Q: What is the target, and where is its site?

A: It is an SH3b domain-containing protein from Micrococcaceae, possibly just one domain of it. The site spans the N-terminal stretch and neighbouring strands, loops and a short helix.

Q: The target sequence is: MVSTPYGREPYVRVELPDLGTVDAKVRRWTKTRVLILWETEHHDKQSAWVPAEWVTRISRAESRWQDPYDL

The starting antibody Fv is: VH: EVQLQQSGAELVRPGASVKLSCTTSGFTFTDYHSHWVKQRPEQGLEWIGRLFPDEDDRKYDPKFQGKATITVDTSSNTAYLHLSSLTSEDTAVYYCDGRSKERSMDYWGPGTSVTVSS VL: DIVMTQSPSSLTVTTGEKVTMTCKSSQSLLFGYIKENFLTWYQQKPGQSPKLLIYWASTRASGVPDRFTGSGSGTDFTLSISGVQAEDLAVYYCQNNFDDDYTFGAGTKLELK

Predicted structure:
Amino acid sequence: MVSTPYGREPYVRVELPDLGTVDAKVRRWTKTRVLILWETEHHDKQSAWVPAEWVTRISRAESRWQDPYDL
Amino acid sequence: EVQLQQSGAELVRPGASVKLSCTTSGFTFTDYHSHWVKQRPEQGLEWIGRLFPDEDDRKYDPKFQGKATITVDTSSNTAYLHLSSLTSEDTAVYYCDGRSKERSMDYWGPGTSVTVSS
Amino acid sequence: DIVMTQSPSSLTVTTGEKVTMTCKSSQSLLFGYIKENFLTWYQQKPGQSPKLLIYWASTRASGVPDRFTGSGSGTDFTLSISGVQAEDLAVYYCQNNFDDDYTFGAGTKLELK
């Protein structure tokens, strides 16, 4: 289980089975799984471990949700 | 300002154990990942292990399995490195490296010198 | 363990010159799903603790002068210093941050003539 040592966490777009497309940050990963973080429209913080093949890298500018406290 | 403070130099006999401390100020301990690094005299850096306190997850380099143990006291924002069965190969400076969970910070302590002499 | 190989072991240069040093990993540090290389560079000046210099192979840490450039991908990485200054005298280490292994290279020592 690995994380970034420093700096802005990368953004990804993920297709979730029951939620559809979610734009999120990556907090941690293994070779096969990624821990994604995002907020719902009601500002509830969410996290999930997902298969790595479900994610597509996006820029922060492309993300529909942007952490307001990003560096 | 965030700072890491490390315990003072240790002079110990072969076969003994030591407990080195690393105390953080300026952020909550559960908000960062703790790494420990060894540097023998005139040598490079060796990664010992790390602690992710929010998952209670520890990992060690195989060379330090059975030698090193990382523990934490969250109430005092202190991580500890325990070294057992000391030999002359353990004579080194030991650094703690704190990496913020919020990904903005990478802090190194000043290092603790451990000298193992007969 | 992922083996990190740095070369050369030392460099001697004059101020104002460009220096280049390399770091090679035994396995790719590119996480293709995120398209990031999880390779970190540290600077350790004489008598000091290591200091984060570059992360994700090419992103300078806060406060690092732009004369420091990290580049490379996969298994081959380069640290370059354009216009070396006296304060750049240090040992430079690369570290794997990809596979929960966090191993360091042996370092490249930068010396001034």

How should I read the answers?

A: Structures and binding effects all come from computation, with nothing measured. Binder residues carry HC or LC for heavy or light chain, numbered sequentially along each; unprefixed residues are the target's. Each candidate is compared with the template, the best design so far.

Q: Would HC D106G make binding worse or better?

A: Better, in the prediction, so it becomes the template. The aspartate lay against Y6; glycine makes no steady contact. The pose shifts, and R28 trades its salt bridge with HC D54 for one with HC D57. Removing the side chain may let the binder settle differently.

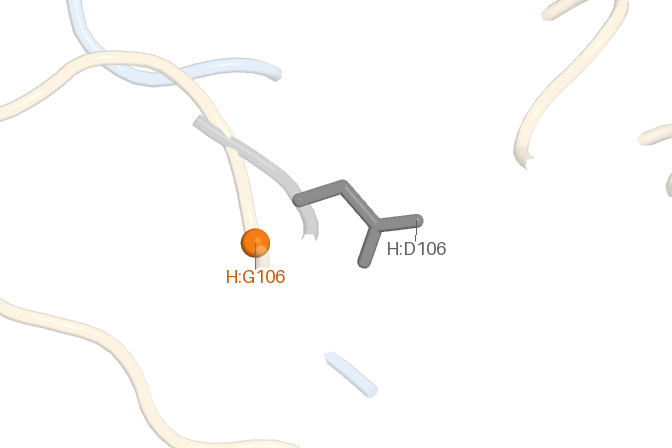
HC D106G, with the old binder laid onto the new pose and no target residue close enough to draw; close-ups show old side chains gray, new ones orange and target residues blue. Throughout, dashed lines are the polar contacts of just the one model drawn; the text counts only contacts that most of the models share.

Q: Is HC H33E with LC I34L and F98Y expected to keep, gain or lose binding?

A: Likely to gain, and all three carry forward. HC E33 hydrogen-bonds to S3, where histidine had no steady contact. LC L34 keeps the backbone hydrogen bond to R57 and adds W29 to its nonpolar neighbours, while LC Y98 keeps W29 but leaves T30 and K31. The pose shifts again, restoring the HC D54 bridge, so credit cannot be assigned.

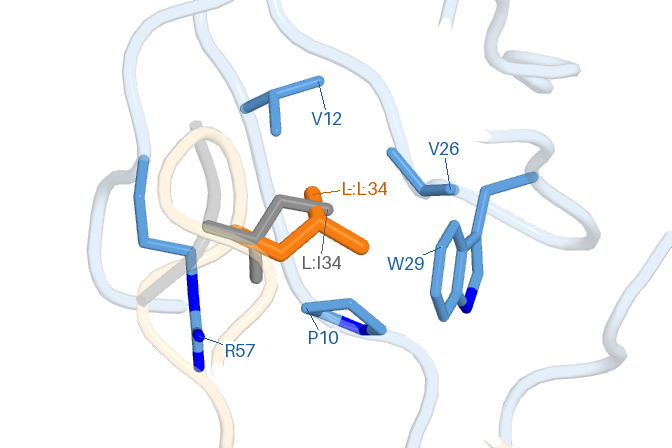
LC I34L beside target P10, V26, W29 and R57.

Q: Is LC N97E harmful or helpful?

A: Harmful, the prediction suggests. Asparagine only grazes V2 and W29; glutamate also brushes P5 and Y6, while HC M105 and LC Y55 lose P5. A charge may sit poorly in these largely nonpolar surroundings.

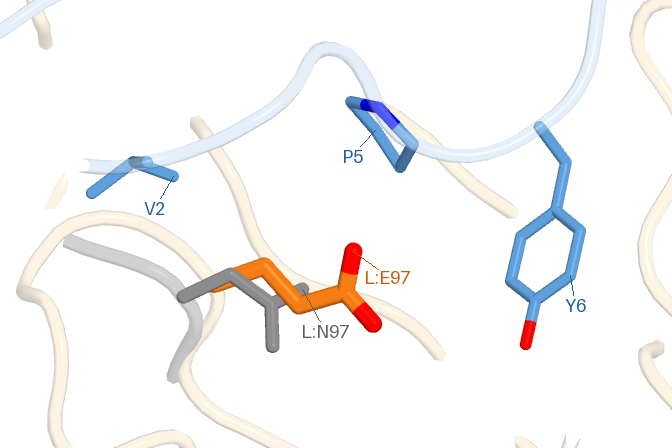
LC N97E near target V2, P5 and Y6.

Q: Would HC R99P with LC F31L and N97E bind worse or better?

A: Worse, as modelled. Proline loses the arginine's faint touch on S3. LC F31 covered W29, K31 and V34, whereas leucine reaches only W29. LC N97E was already unfavorable alone, so the others' share is unclear.

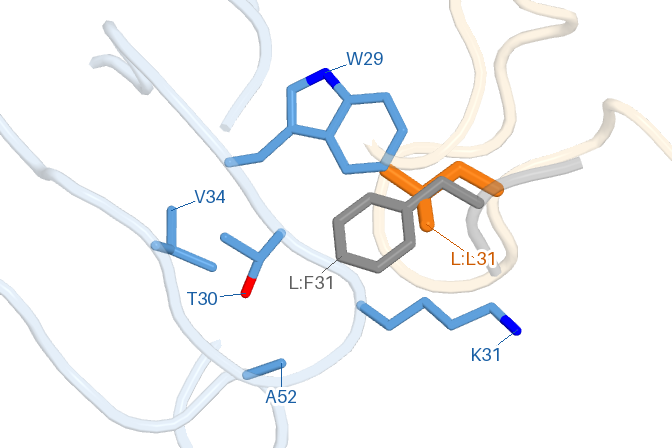
LC F31L beside target W29, K31 and V34.

Q: Should HC F52L with LC Y33G and Y102A keep, gain or lose binding?

A: A large loss is predicted, with no reliable pose. Three aromatics go: HC F52 from M1 and R28, LC Y33 from A52 and E53, and LC Y102 from its hydrogen bond to the M1 backbone. Any could be responsible.

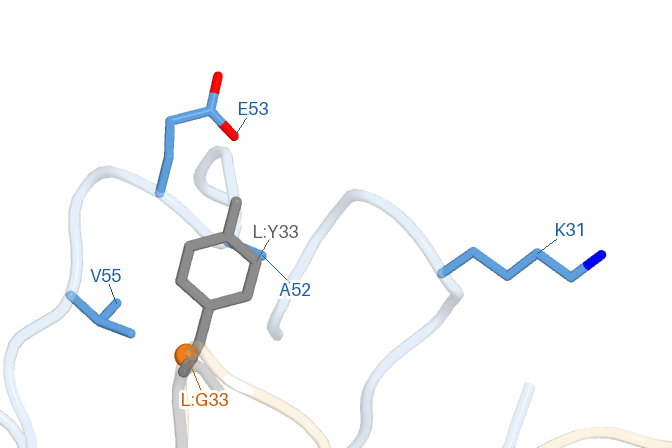
LC Y33G with target K31, A52, E53 and V55.

Q: Does LC D100E harm or help?

A: It is predicted to harm. Both acids rest against M1 and hydrogen-bond to its backbone, so the contacts don't explain the loss.

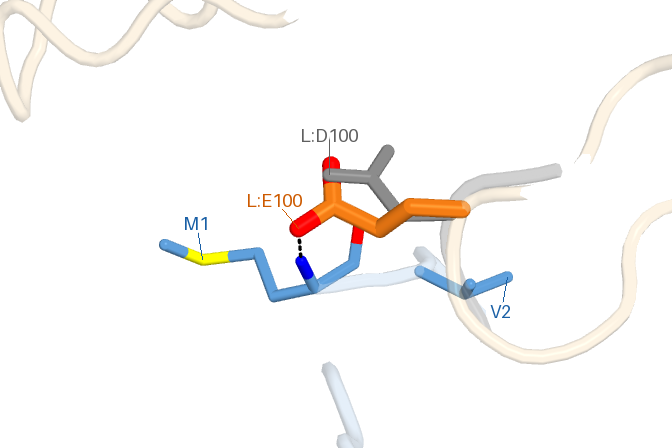
LC D100E beside target M1 and V2.

Q: Would HC F52Y with LC L34S and Y102D make binding worse or better?

A: Far worse in the prediction, which finds no dependable pose. Serine cannot match leucine's nonpolar bulk against P10, V26 and W29, and the other substitutions alter residues touching M1. Their effects cannot be separated.

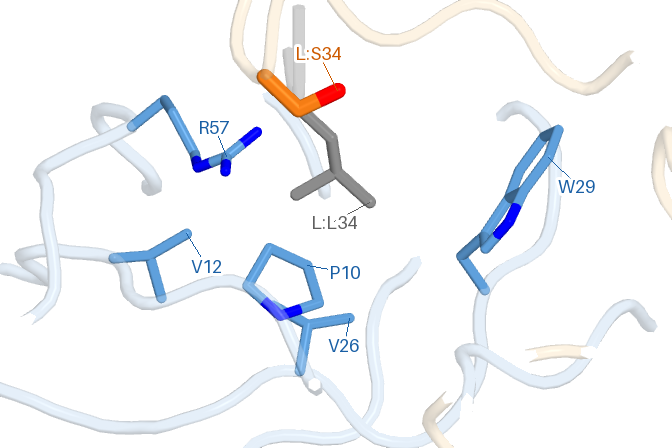
LC L34S, laid onto the earlier pose, with target P10, V26, W29 and R57.

Q: Is HC R50W with LC D99F and Y102R expected to keep, gain or lose binding?

A: Likely to lose a great deal. Tryptophan makes fuller contact with M1, and LC R102 keeps the hydrogen bond to its backbone. But LC F99 gives up the aspartate's salt bridge and hydrogen bond with K31, a plausible cost, and LC Y98 and D100 lose contacts too.

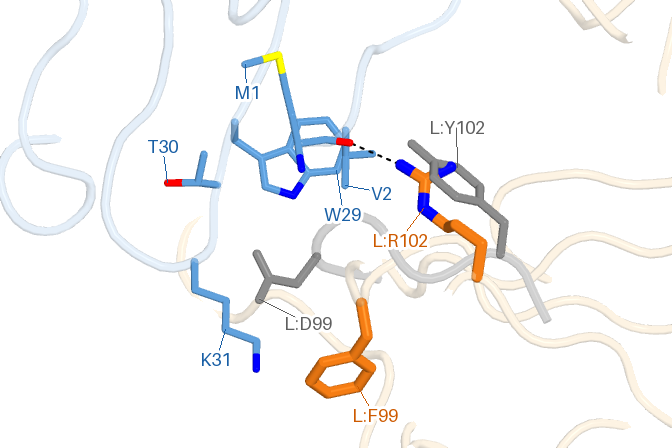
LC D99F and Y102R near target M1, W29 and K31.

Q: Is HC S100L with LC L34F and F38W harmful or helpful?

A: Very harmful, by prediction, leaving no trustworthy pose. HC S100 skimmed Y6, LC L34 met P10, V26 and W29, and LC F38 lay on W29. All three grow, so crowding is possible.

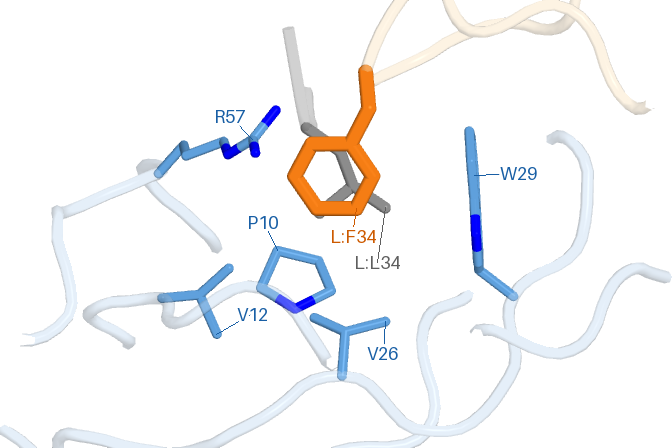
LC L34F with target P10, V26, W29 and R57.

Q: Would HC F52Y and E55D with LC F31L bind worse or better?

A: Far worse, as computed. Tyrosine adds hydrogen bonds to the M1 and S3 backbone, and HC D55 keeps the R28 bridge but leaves M1. LC L31 again loses K31 and V34, and LC D99 and Y102 lose hydrogen bonds. The new bonds apparently do not compensate.

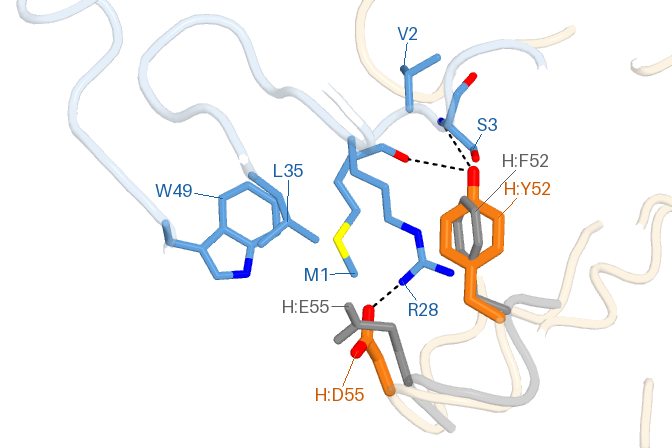
HC F52Y and E55D near target M1, S3 and R28.

Q: Should HC R99K and S104G with LC W56F keep, gain or lose binding?

A: A gain is expected, and this becomes the template. HC K99 lies against Y6, where arginine only grazed S3, and HC position 104 stays peripheral. LC F56 holds P5 and P10 as tryptophan did, while LC F38 gains T4 and LC Y55 gains R8. Smaller side chains may fit more closely, though none is tested alone.

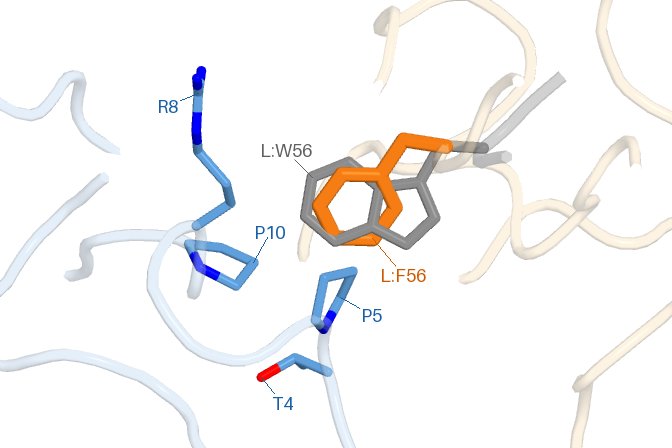
LC W56F beside target P5 and P10.

Q: Is LC F31V harmful or helpful?

A: Very harmful, the prediction indicates. Like leucine, valine keeps W29 but loses K31 and V34, and LC Y33 moves off E53 toward V34. This single substitution suggests that the patch needs the ring's breadth.

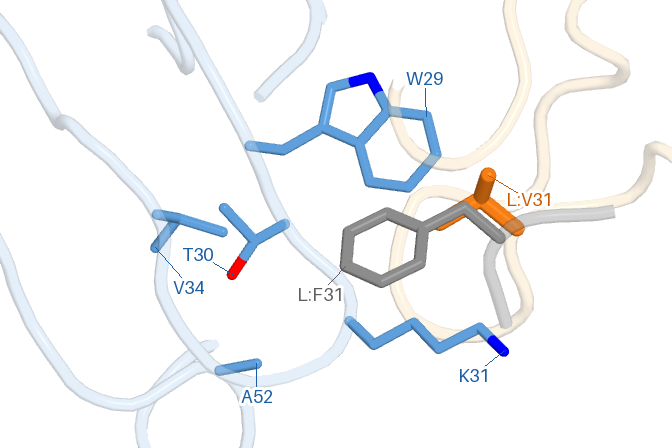
LC F31V beside target W29, K31 and V34.

Q: Would HC D54Y with LC F56V and Y102K make binding worse or better?

A: Predicted binding is far worse. HC Y54 loses the R28 salt bridge, LC V56 loses both prolines, and LC K102 loses the M1 hydrogen bond. Each loss could contribute.

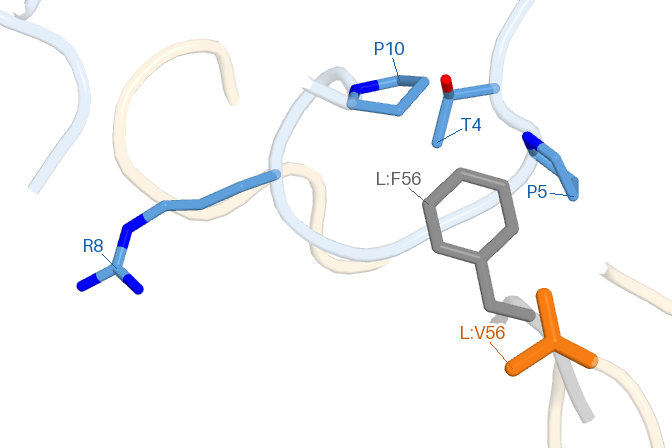
LC F56V with target P5 and P10.

Q: Is LC L34N with N97Q and D100N expected to keep, gain or lose binding?

A: Likely to lose heavily, and no convincing pose emerges. A polar amide replaces the leucine against V26, the acid beside M1 becomes neutral, and a marginal side chain near V2 lengthens. The cause remains unresolved.

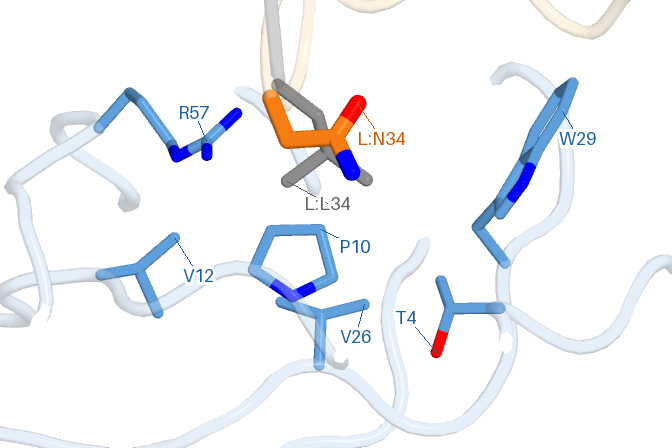
LC L34N, laid onto the earlier pose, with target V26, W29 and R57.

Q: Does HC E33D harm or help?

A: It is predicted to harm greatly. Glutamate hydrogen-bonds to S3 and Y6. The shorter aspartate keeps S3 and gains an R28 salt bridge but loses Y6, as does the HC D31 backbone. Reaching Y6 seems to matter more than another charge pair.

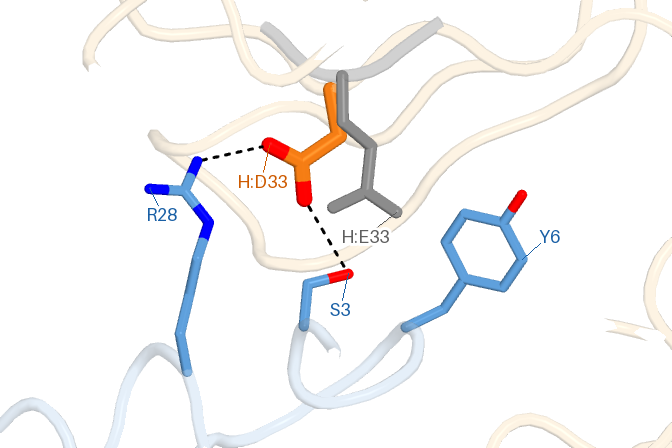
HC E33D near target S3, Y6 and R28.

Q: Would LC Y55F make binding worse or better?

A: Neither, as modelled, so the template stays. This framework ring still meets P5 and R8, and the hydroxyl's lost hydrogen bond to R8 appears dispensable.

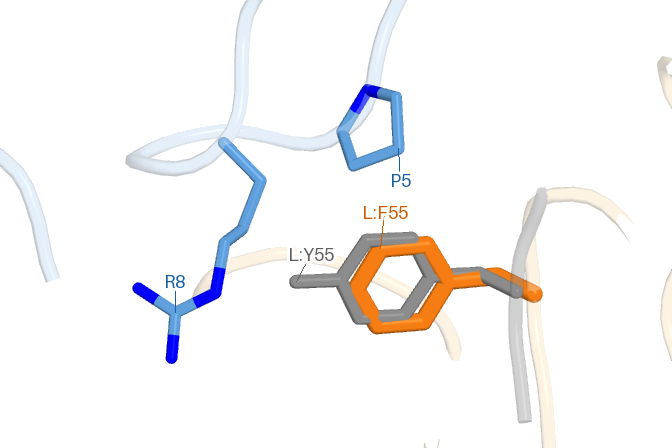
LC Y55F beside target P5 and R8.

Q: Which design is best overall?

A: The one carrying HC H33E, R99K, S104G and D106G with LC I34L, W56F and F98Y. It is predicted to bind far better than the start, with a confidently modelled interface.

Its sequence is: VH: EVQLQQSGAELVRPGASVKLSCTTSGFTFTDYESHWVKQRPEQGLEWIGRLFPDEDDRKYDPKFQGKATITVDTSSNTAYLHLSSLTSEDTAVYYCDGKSKERGMGYWGPGTSVTVSS VL: DIVMTQSPSSLTVTTGEKVTMTCKSSQSLLFGYLKENFLTWYQQKPGQSPKLLIYFASTRASGVPDRFTGSGSGTDFTLSISGVQAEDLAVYYCQNNYDDDYTFGAGTKLELK

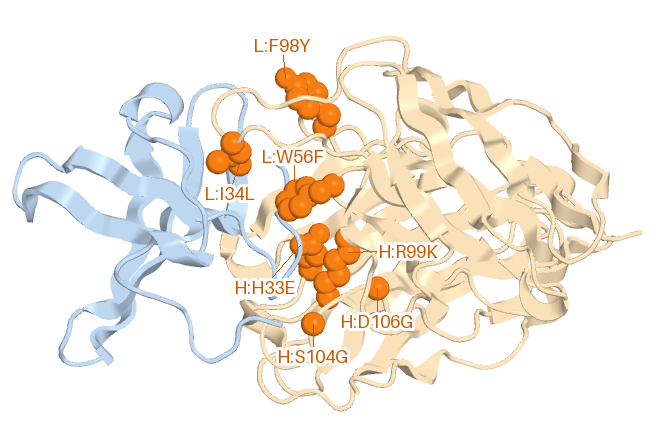
The final complex, target pale blue and binder pale orange, with side chains that differ from the start as orange spheres.

Q: What does this target want from a binder?

A: The predictions favor a broad aromatic at LC 31 across W29, K31 and V34, glutamate at HC 33 reaching S3 and Y6, aspartate at LC 100 beside M1, and glycine over aspartate at HC 106. Either tyrosine or phenylalanine serves at LC 55.

With less certainty, since the evidence comes from combined substitutions or contacts alone, they favor leucine at LC 34 against V26 and rings at HC 52 and LC 33, 38, 56 and 102. Acids suit the target's basic residues: HC D54 and E55 for R28, LC D99 for K31, and LC E36 for R57.

They disfavor shrinking LC F31, changing the length of HC E33 or LC D100, and placing glutamate at LC 97. An added salt bridge or hydrogen bond does not ensure better predicted binding when existing contacts are lost.